Editing a minibinder against Ferrimonas Skp

The target was the periplasmic chaperone for outer membrane proteins Skp, from Ferrimonas.

Target sequence: MKKVIATAALMLATLAPAAHAEQKIAVIDMGAVIAQHPEREAVAQKMEQDFAERIAAVRSLQEELQELAQKMQKDAALMSDAQKTEMERKGQSLQADLQLKGQALEEDMQKRQNDEQRKILMQVQGAIQTVAEQGGYDIVLEARSVVFADEQHNISAKVLEAVTKGN

Starting binder sequence: SEKVREILQEIDDLIEEYYPKFYEIAEQMEENPGNFLYEFKYELRAVQFQIKLIMLQIKLERAIDEEARN

Every structure and outcome here came from computed predictions of the interface, and no affinity was measured.

Candidate 1. We began with Glu31 to Asp in the binder's first helix, where the glutamate only grazed target Arg40. According to the structural model, this left binding essentially unaffected. The shorter aspartate made no lasting contact, so this edge position probably contributed little. The starting design remained the current lead.

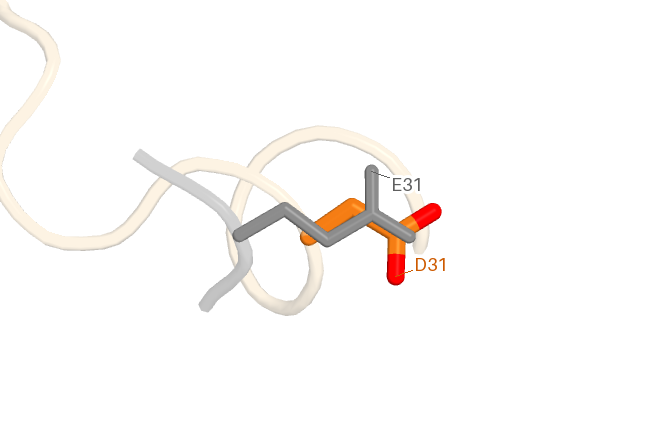
Glu31 to Asp, with the old side chain gray and the new one orange; target residues, blue in these close-ups, are too distant to appear here. Only one of the repeated predictions is pictured each time, with dashes for its possible hydrogen bonds; only those that persist from model to model count as bonds in the text.

Candidate 2. Four edits came together in the second helix: Glu43 to Gln, Leu44 to His, Gln50 to His and Ile54 to Ser. On the target, Glu43 had formed a salt bridge with Arg59, Leu44 had touched Leu98 and Gly102, Gln50 had hydrogen-bonded to Gln66, and Ile54 had met Ala69 and Gln73. The predicted consequence was weakened binding. The bridge vanished, His44 kept the leucine's neighbors, His50 bonded to target Gln73, and Ser54 lay against target Ala69 and Met72. Polar groups on these nonpolar surfaces may have been costly, but no single edit could be blamed, and all were dropped.

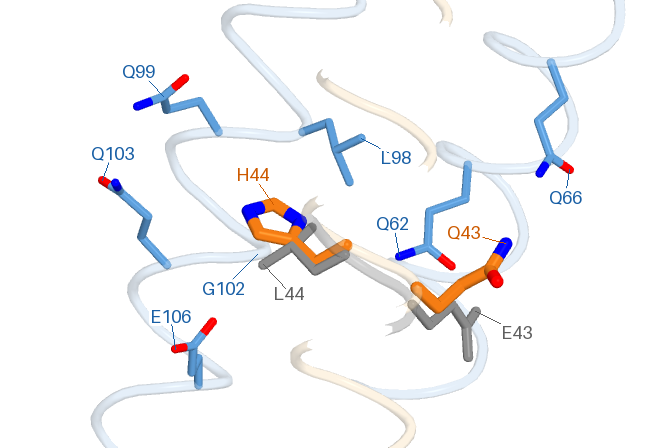
Leu44 to His and Glu43 to Gln, with target residues including Gln62, Leu98 and Gly102.

Candidate 3. Next came Leu37 to Ile, Glu43 to Ser, Arg45 to Gln and Ile58 to Pro. Leu37 had rested on target Met109, Gln110 and Gln113, Glu43 and Arg45 had paired with target Arg59 and Glu106, and Ile58 had touched target Met72. Adding these edits was expected to make binding weaker. Both salt bridges went, although binder Lys41 took up Glu106. Ile37 lost Gln110 and Pro58 lost Met72. A proline within the helix was a plausible culprit, since it cannot donate a backbone hydrogen bond, but it was not tested alone. The set was discarded.

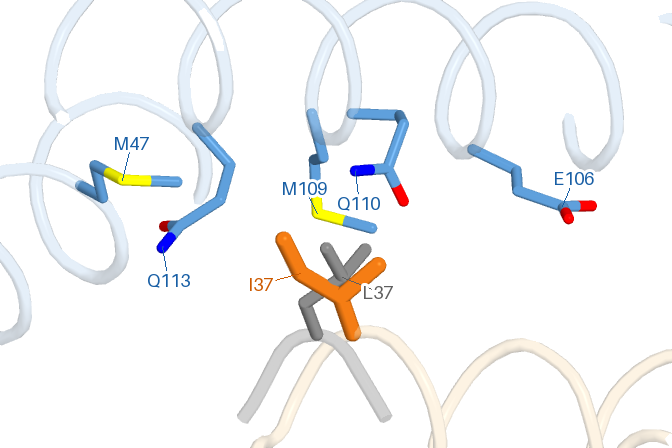
Leu37 to Ile, with target Met47, Glu106, Met109, Gln110 and Gln113.

Candidate 4. This combined Phe36 to Leu, Lys41 to Arg, Glu43 to Val and Ile51 to Met. On the target, Phe36 had covered Met47, Glu48, Ile55 and Met109, Lys41 had met Glu106 and Gln110, Glu43 had paired with Arg59, and Ile51 had touched Leu65 and Gln66. In the model, binding was largely unaffected. Leu36 kept the ring's partners, Arg41 added a salt bridge to Glu106, Val43 lost the one to Arg59, and Met51 still reached Leu65. Gains and losses may have canceled, or each may have been small. The current lead stood.

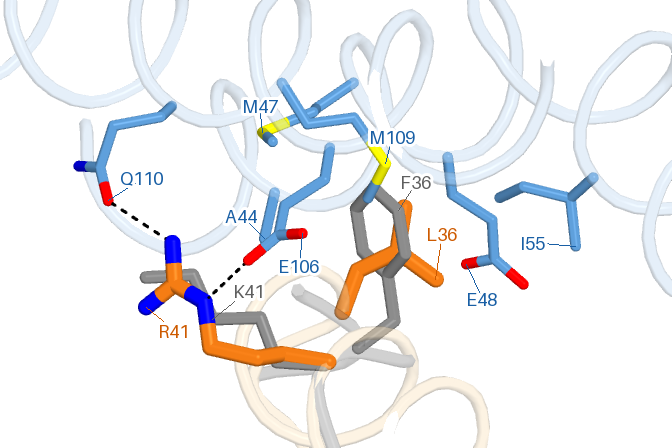
Phe36 to Leu and Lys41 to Arg, with target residues including Met47, Ile55, Glu106 and Gln110.

Candidate 5. The edit was Val47 to Met, midway along the second helix, where valine lay against target Gln62 and Gln66. The computed consequence was roughly preserved binding. Methionine kept Gln62 and stretched to target Val58, Arg59 and Leu98, while binder Leu44 lost Leu98. The longer side chain seemed to redistribute the packing without improving it, and was not kept.

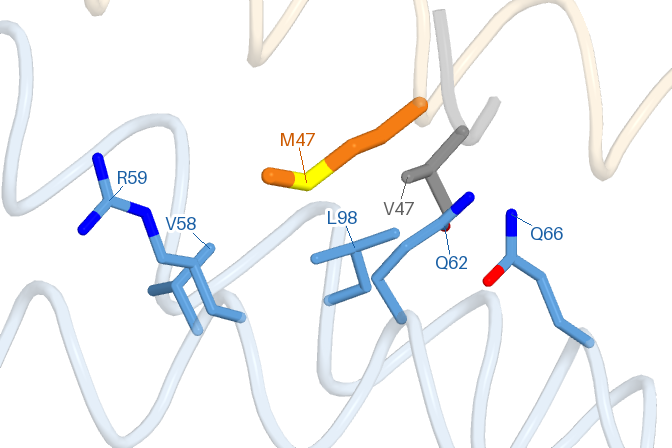
Val47 to Met, with target Val58, Arg59, Gln62, Gln66 and Leu98.

Candidate 6. Leu37 to Gln changed a residue near the start of the second helix that touched target Met109, Gln110 and Gln113. Adding it was predicted to make binding little different. Glutamine retained Met109 and Gln113, although binder Lys41 lost its contacts with target Glu106 and Gln110. This partly polar patch apparently accepted an amide about as well as a hydrocarbon. Leucine stayed.

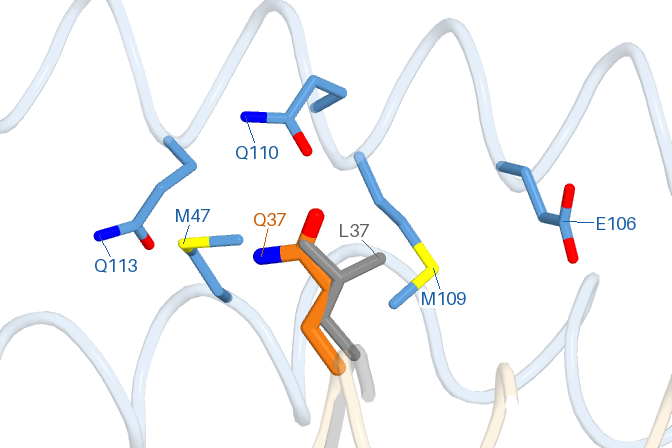
Leu37 to Gln, with target residues including Met109, Gln110 and Gln113.

Candidate 7. Val47 to Gln again replaced the valine beside target Gln62 and Gln66. According to the structural model, this decreased binding. The new glutamine touched only Gln62, and binder Gln50 and Gln57 lost their hydrogen bonds to target Gln66 and Gln73. Because the similarly long methionine had been tolerated, polarity was a likelier problem than size: the amide entered the interface without finding a hydrogen-bond partner. The edit was dropped.

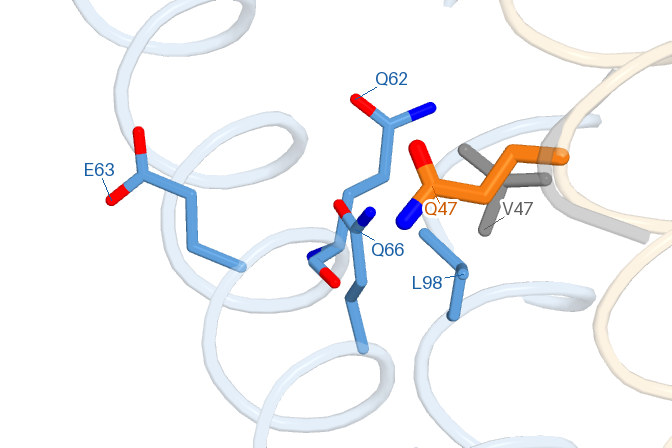
Val47 to Gln, with target Gln62, Glu63, Gln66 and Leu98.

Candidate 8. Phe40 to Asn replaced a ring in the second helix that lay across target Val58, Leu105, Glu106 and Met109. The predicted consequence was greatly weakened binding. Asparagine held only Met109, the binder shifted, and its Leu44 moved from target Leu98 and Gly102 to Leu105 and Glu106. A small polar residue presumably could not cover this broad, mostly hydrophobic patch, which suggested that the ring anchored the pose. Phe40 was retained.

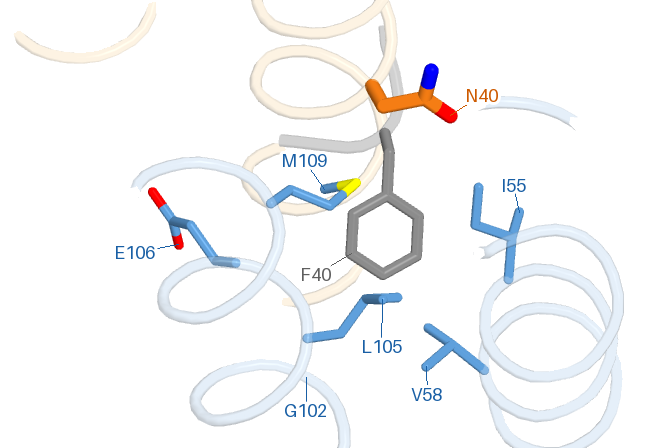
Phe40 to Asn, with target residues including Val58, Leu105, Glu106 and Met109.

Candidate 9. Glu43 to Asn altered, by itself, the residue that touched target Gln62 and formed a salt bridge with target Arg59. Adding this edit was expected to make binding much the same. Asparagine lost the bridge and only brushed Gln62. The ion pair therefore seemed dispensable, as often happens where water competes for the charges, and its loss alone probably did not explain candidates 2 and 3. The current lead was unchanged.

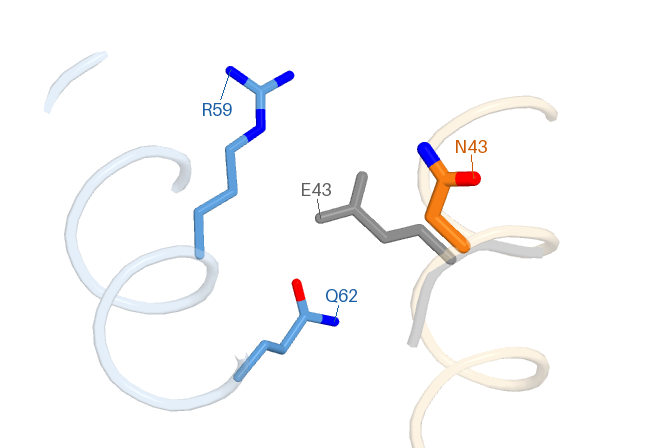
Glu43 to Asn, with target Arg59 and Gln62.

Candidate 10. Ile51 to Leu rearranged the branching of a side chain that met target Leu65 and Gln66. The model predicted that this decreased binding. Leucine kept Leu65 and exchanged Gln66 for target Gln95, while farther along the helix binder Met55 left target Met72 and binder Gln57 lost its bond to target Gln73. The two isomers are about equally hydrophobic, so shape was the likely cause, perhaps by unsettling the neighbors. Isoleucine stayed.

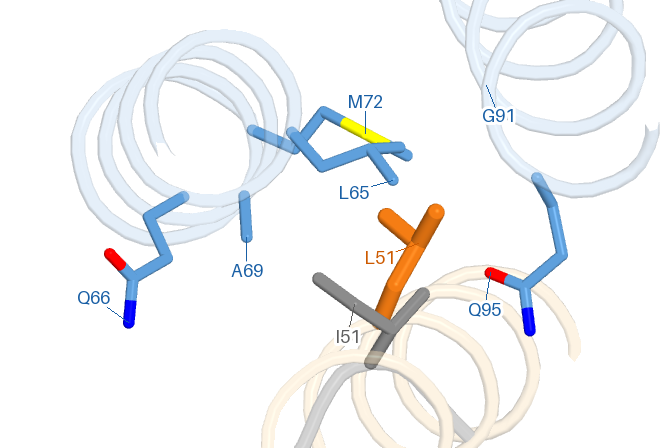
Ile51 to Leu, with target residues including Leu65, Gln66, Met72 and Gln95.

Candidate 11. Ile54 to Phe enlarged a second-helix residue that touched target Ala69 and Gln73. The computed consequence was strengthened binding. The ring settled among target Leu65, Leu68, Ala69, Met72, Met87 and Gly91. The binder shifted too, with its Val47 and Gln48 gaining target Leu98 and its Val47 and Gln50 leaving target Gln66. Phenylalanine appeared to fill a hydrophobic hollow that isoleucine had only bordered, with the small alanine and glycine leaving it room. This became the current lead.

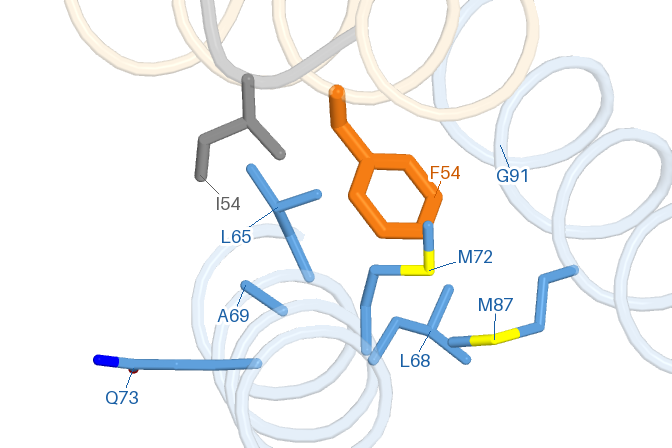
Ile54 to Phe, with target residues including Leu65, Leu68, Ala69, Met72, Met87 and Gly91.

Candidate 12. Met55 to Leu changed the next residue along, which in the shifted pose rested on target Gly91 and Gln92. Adding it was predicted to make binding tighter. Leucine kept both partners and also reached target Glu88. A compact, less flexible side chain that favors helices may have fitted better over the flat spot left by the glycine. The design carrying Phe54 and Leu55 became the current lead.

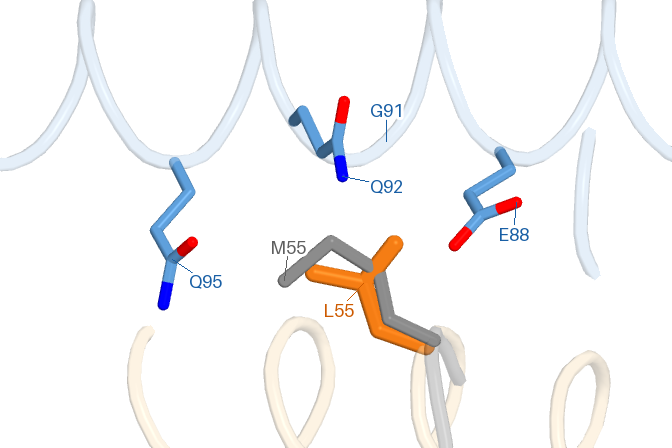
Met55 to Leu, with target Glu88, Gly91, Gln92 and Gln95.

Candidate 13. The edits were Pro33 to Thr, Leu55 to Asp, Arg62 to Lys and Asp65 to Ser. Pro33, in the loop, had no stable target contact, while Leu55 covered target Glu88, Gly91 and Gln92. Arg62 had hydrogen-bonded to target Thr85 and the backbone of Asp81 and paired with Glu88, and Asp65 had paired with target Lys84. According to the structural model, the set sharply decreased binding. Asp55 only grazed target Gln95, and the other new residues made no steady contact. An acid near Glu88 could have been repelled, and lysine lacks arginine's branched array of hydrogen-bond donors, but these effects could not be separated. Nothing was kept.

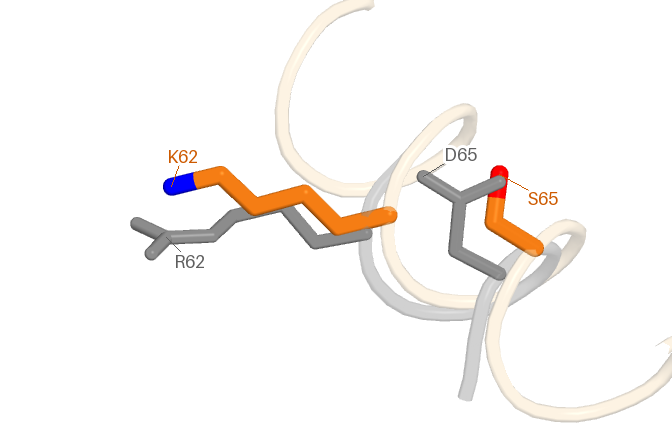
Arg62 to Lys and Asp65 to Ser, with the old binder superimposed on the new pose and no target residue near enough to draw.

Candidate 14. This joined Tyr23 to Lys, Asn32 to Asp, Val47 to Ala and Ile51 to Val. The first two positions, in the first helix and the loop, had no lasting target contact. Val47 touched target Gln62 and Leu98, and Ile51 touched target Leu65, Leu94, Gln95 and Leu98. The predicted consequence was approximately preserved binding. Lys23 and Asp32 stayed clear of the target, while Ala47 and Val51 kept the old partners and Val51 added target Gly91. Small side chains seemed sufficient along this stretch, but the current lead stood.

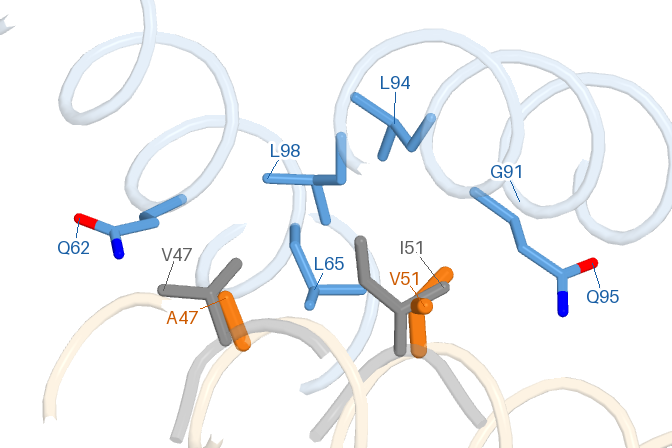
Ile51 to Val and Val47 to Ala, with target residues including Gln62, Leu65, Gln95 and Leu98.

Candidate 15. Ile51 to Val was then made alone, trimming the residue against target Leu65, Leu94, Gln95 and Leu98. Adding it was expected to make binding little different. Valine held Leu65 and Gln95 but lost the other leucines. Unlike the leucine of candidate 10, tested in the earlier pose, it preserved the branch next to the backbone, which may have helped, although unbranched methionine had also been tolerated in a combination. The edit was not adopted here.

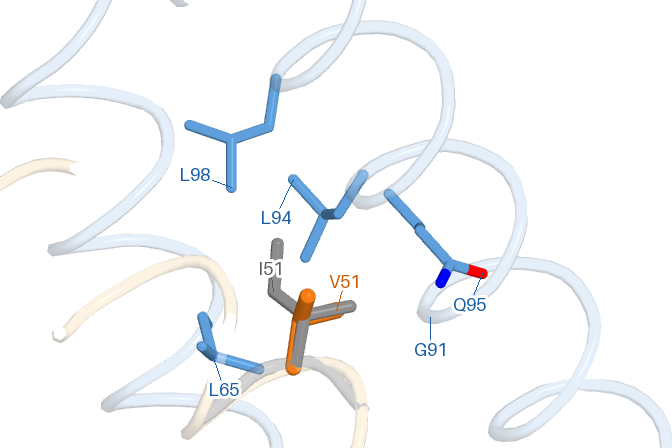
Ile51 to Val, with target Leu65, Gly91, Leu94, Gln95 and Leu98.

Candidate 16. Ile58 to Leu altered a residue one turn beyond Phe54, in contact with target Met72, Met87 and Glu88. In the model, this left binding about where it had been. Leucine kept those partners and added target Lys84, while binder Phe54 lost target Gly91. Either isomer apparently supplied enough nonpolar surface for the methionines. Isoleucine remained.

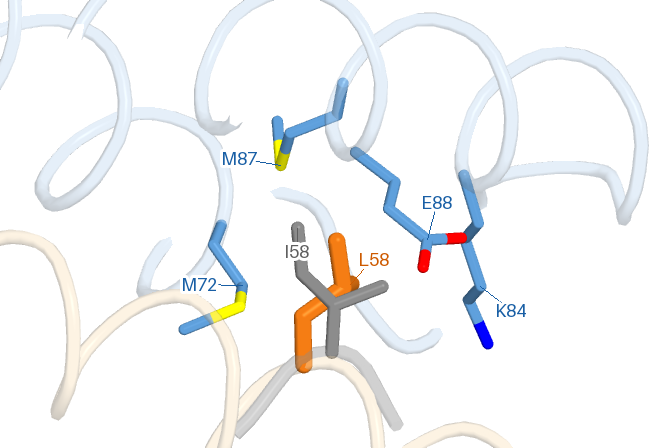
Ile58 to Leu, with target Met72, Lys84, Met87 and Glu88.

Candidate 17. Leu37 to Val shortened the residue lying on target Met109, Gln110 and Gln113. The computed consequence was broadly preserved binding. Valine gave up only Gln110, just as glutamine had, suggesting that this contact mattered little and that the position was permissive. The current lead stood.

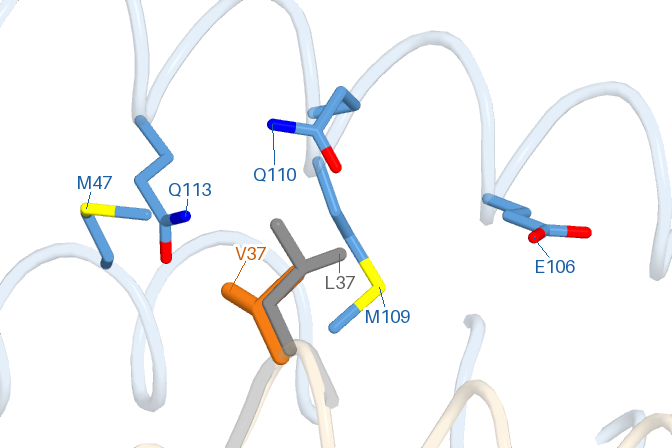
Leu37 to Val, with target residues including Met109, Gln110 and Gln113.

Candidate 18. The edits were Glu10 to Gln, Phe36 to Pro, Val47 to Ala and Ile51 to Val. Glu10, in the first helix, had no steady target contact. On the target, Phe36 met Met47, Glu48, Ile55 and Met109, Val47 met Gln62 and Leu98, and Ile51 met Leu65, Leu94, Gln95 and Leu98. Adding these edits was predicted to make binding tighter. Pro36 exchanged Ile55 for target Ala44, Ala47 kept its partners, Val51 lost Leu94, and Gln10 stayed out of contact. Proline suits the start of a helix and may have stiffened this one. However, Ala47 and Val51 had brought no gain with different companions in candidate 14, and no variant isolated Pro36 or Gln10, so the credit belonged to the set. All four entered the current lead.

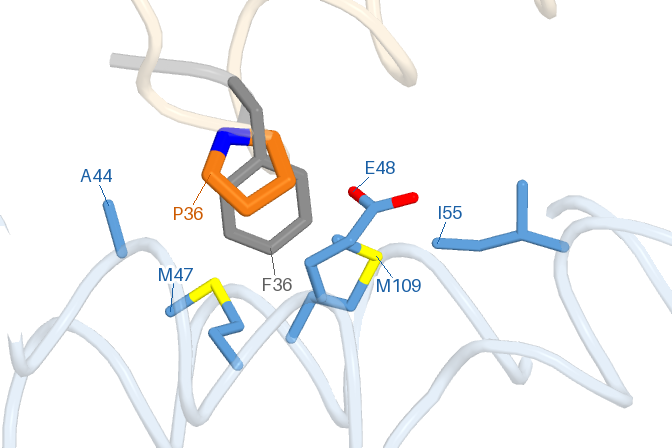
Phe36 to Pro, with target Ala44, Met47, Glu48, Ile55 and Met109.

Candidate 19. This combined Asn35 to Leu, Phe40 to Leu, Val51 to Trp and Asp65 to Ala. On the target, the loop residue Asn35 had hydrogen-bonded to Gln113, Phe40 had spanned Val58, Gly102, Leu105, Glu106 and Met109, Val51 had touched Leu65, Gln95 and Leu98, and Asp65 had paired with Lys84. According to the structural model, the set decreased binding. Both polar links disappeared, Leu35 met target Ala44, Leu40 held only Leu105 and Glu106, and Trp51 traded Leu98 for target Gly91. The binder shifted, and its Phe54 lost target Leu65. A shrunken anchor and a bulky tryptophan could each have contributed. The edits were dropped.

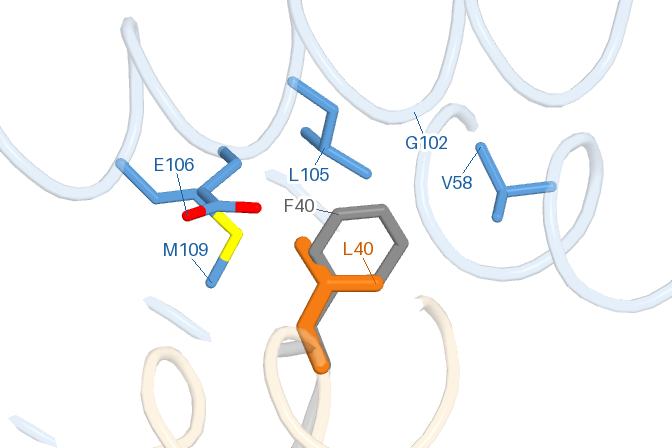
Phe40 to Leu, with target Val58, Gly102, Leu105, Glu106 and Met109.

The best design overall was candidate 18, predicted to bind far better than the start. It carried Glu10 to Gln, Phe36 to Pro, Val47 to Ala, Ile51 to Val, Ile54 to Phe and Met55 to Leu, and its interface was modelled with confidence.

Final binder sequence: SEKVREILQQIDDLIEEYYPKFYEIAEQMEENPGNPLYEFKYELRAAQFQVKLFLLQIKLERAIDEEARN

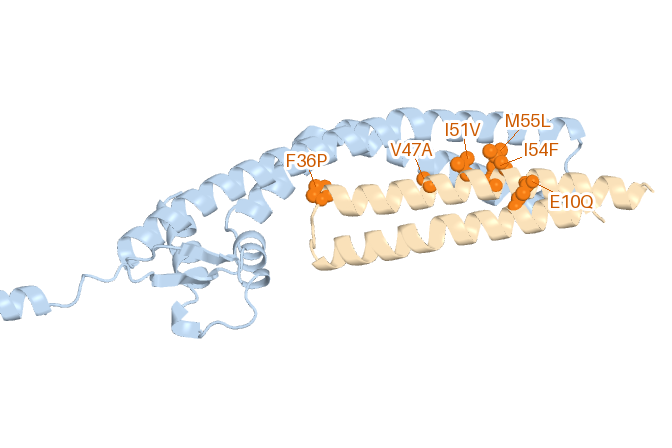
The whole final complex, with the target pale blue, the binder pale orange and the side chains that differ from the start as orange spheres.

For this target, the predictions favored one long binder helix with two aromatic anchors: Phe40 over target Val58, Leu105 and Met109, and Phe54 among target Leu65, Leu68, Met72 and Met87. Beside the latter, they preferred leucine at binder position 55 and accepted isoleucine or leucine at 58. Between the anchors, the best design kept Leu44 against target Gly102 and used small nonpolar residues at 47 and 51. At the far end, binder Arg62, Asp65 and Arg69 complemented target Glu88, Lys84 and Asp81, though none was tested alone. Binder positions 31, 37 and 43 were tolerant.

The predictions argued against a small polar residue at binder position 40, glutamine at 47 and, at least in the starting pose, leucine at 51. Less certainly, because these came only in combinations, they disfavored polar residues at 44 and 54, an acid at 55, tryptophan at 51, replacing Arg62, and proline inside the helix rather than at its start.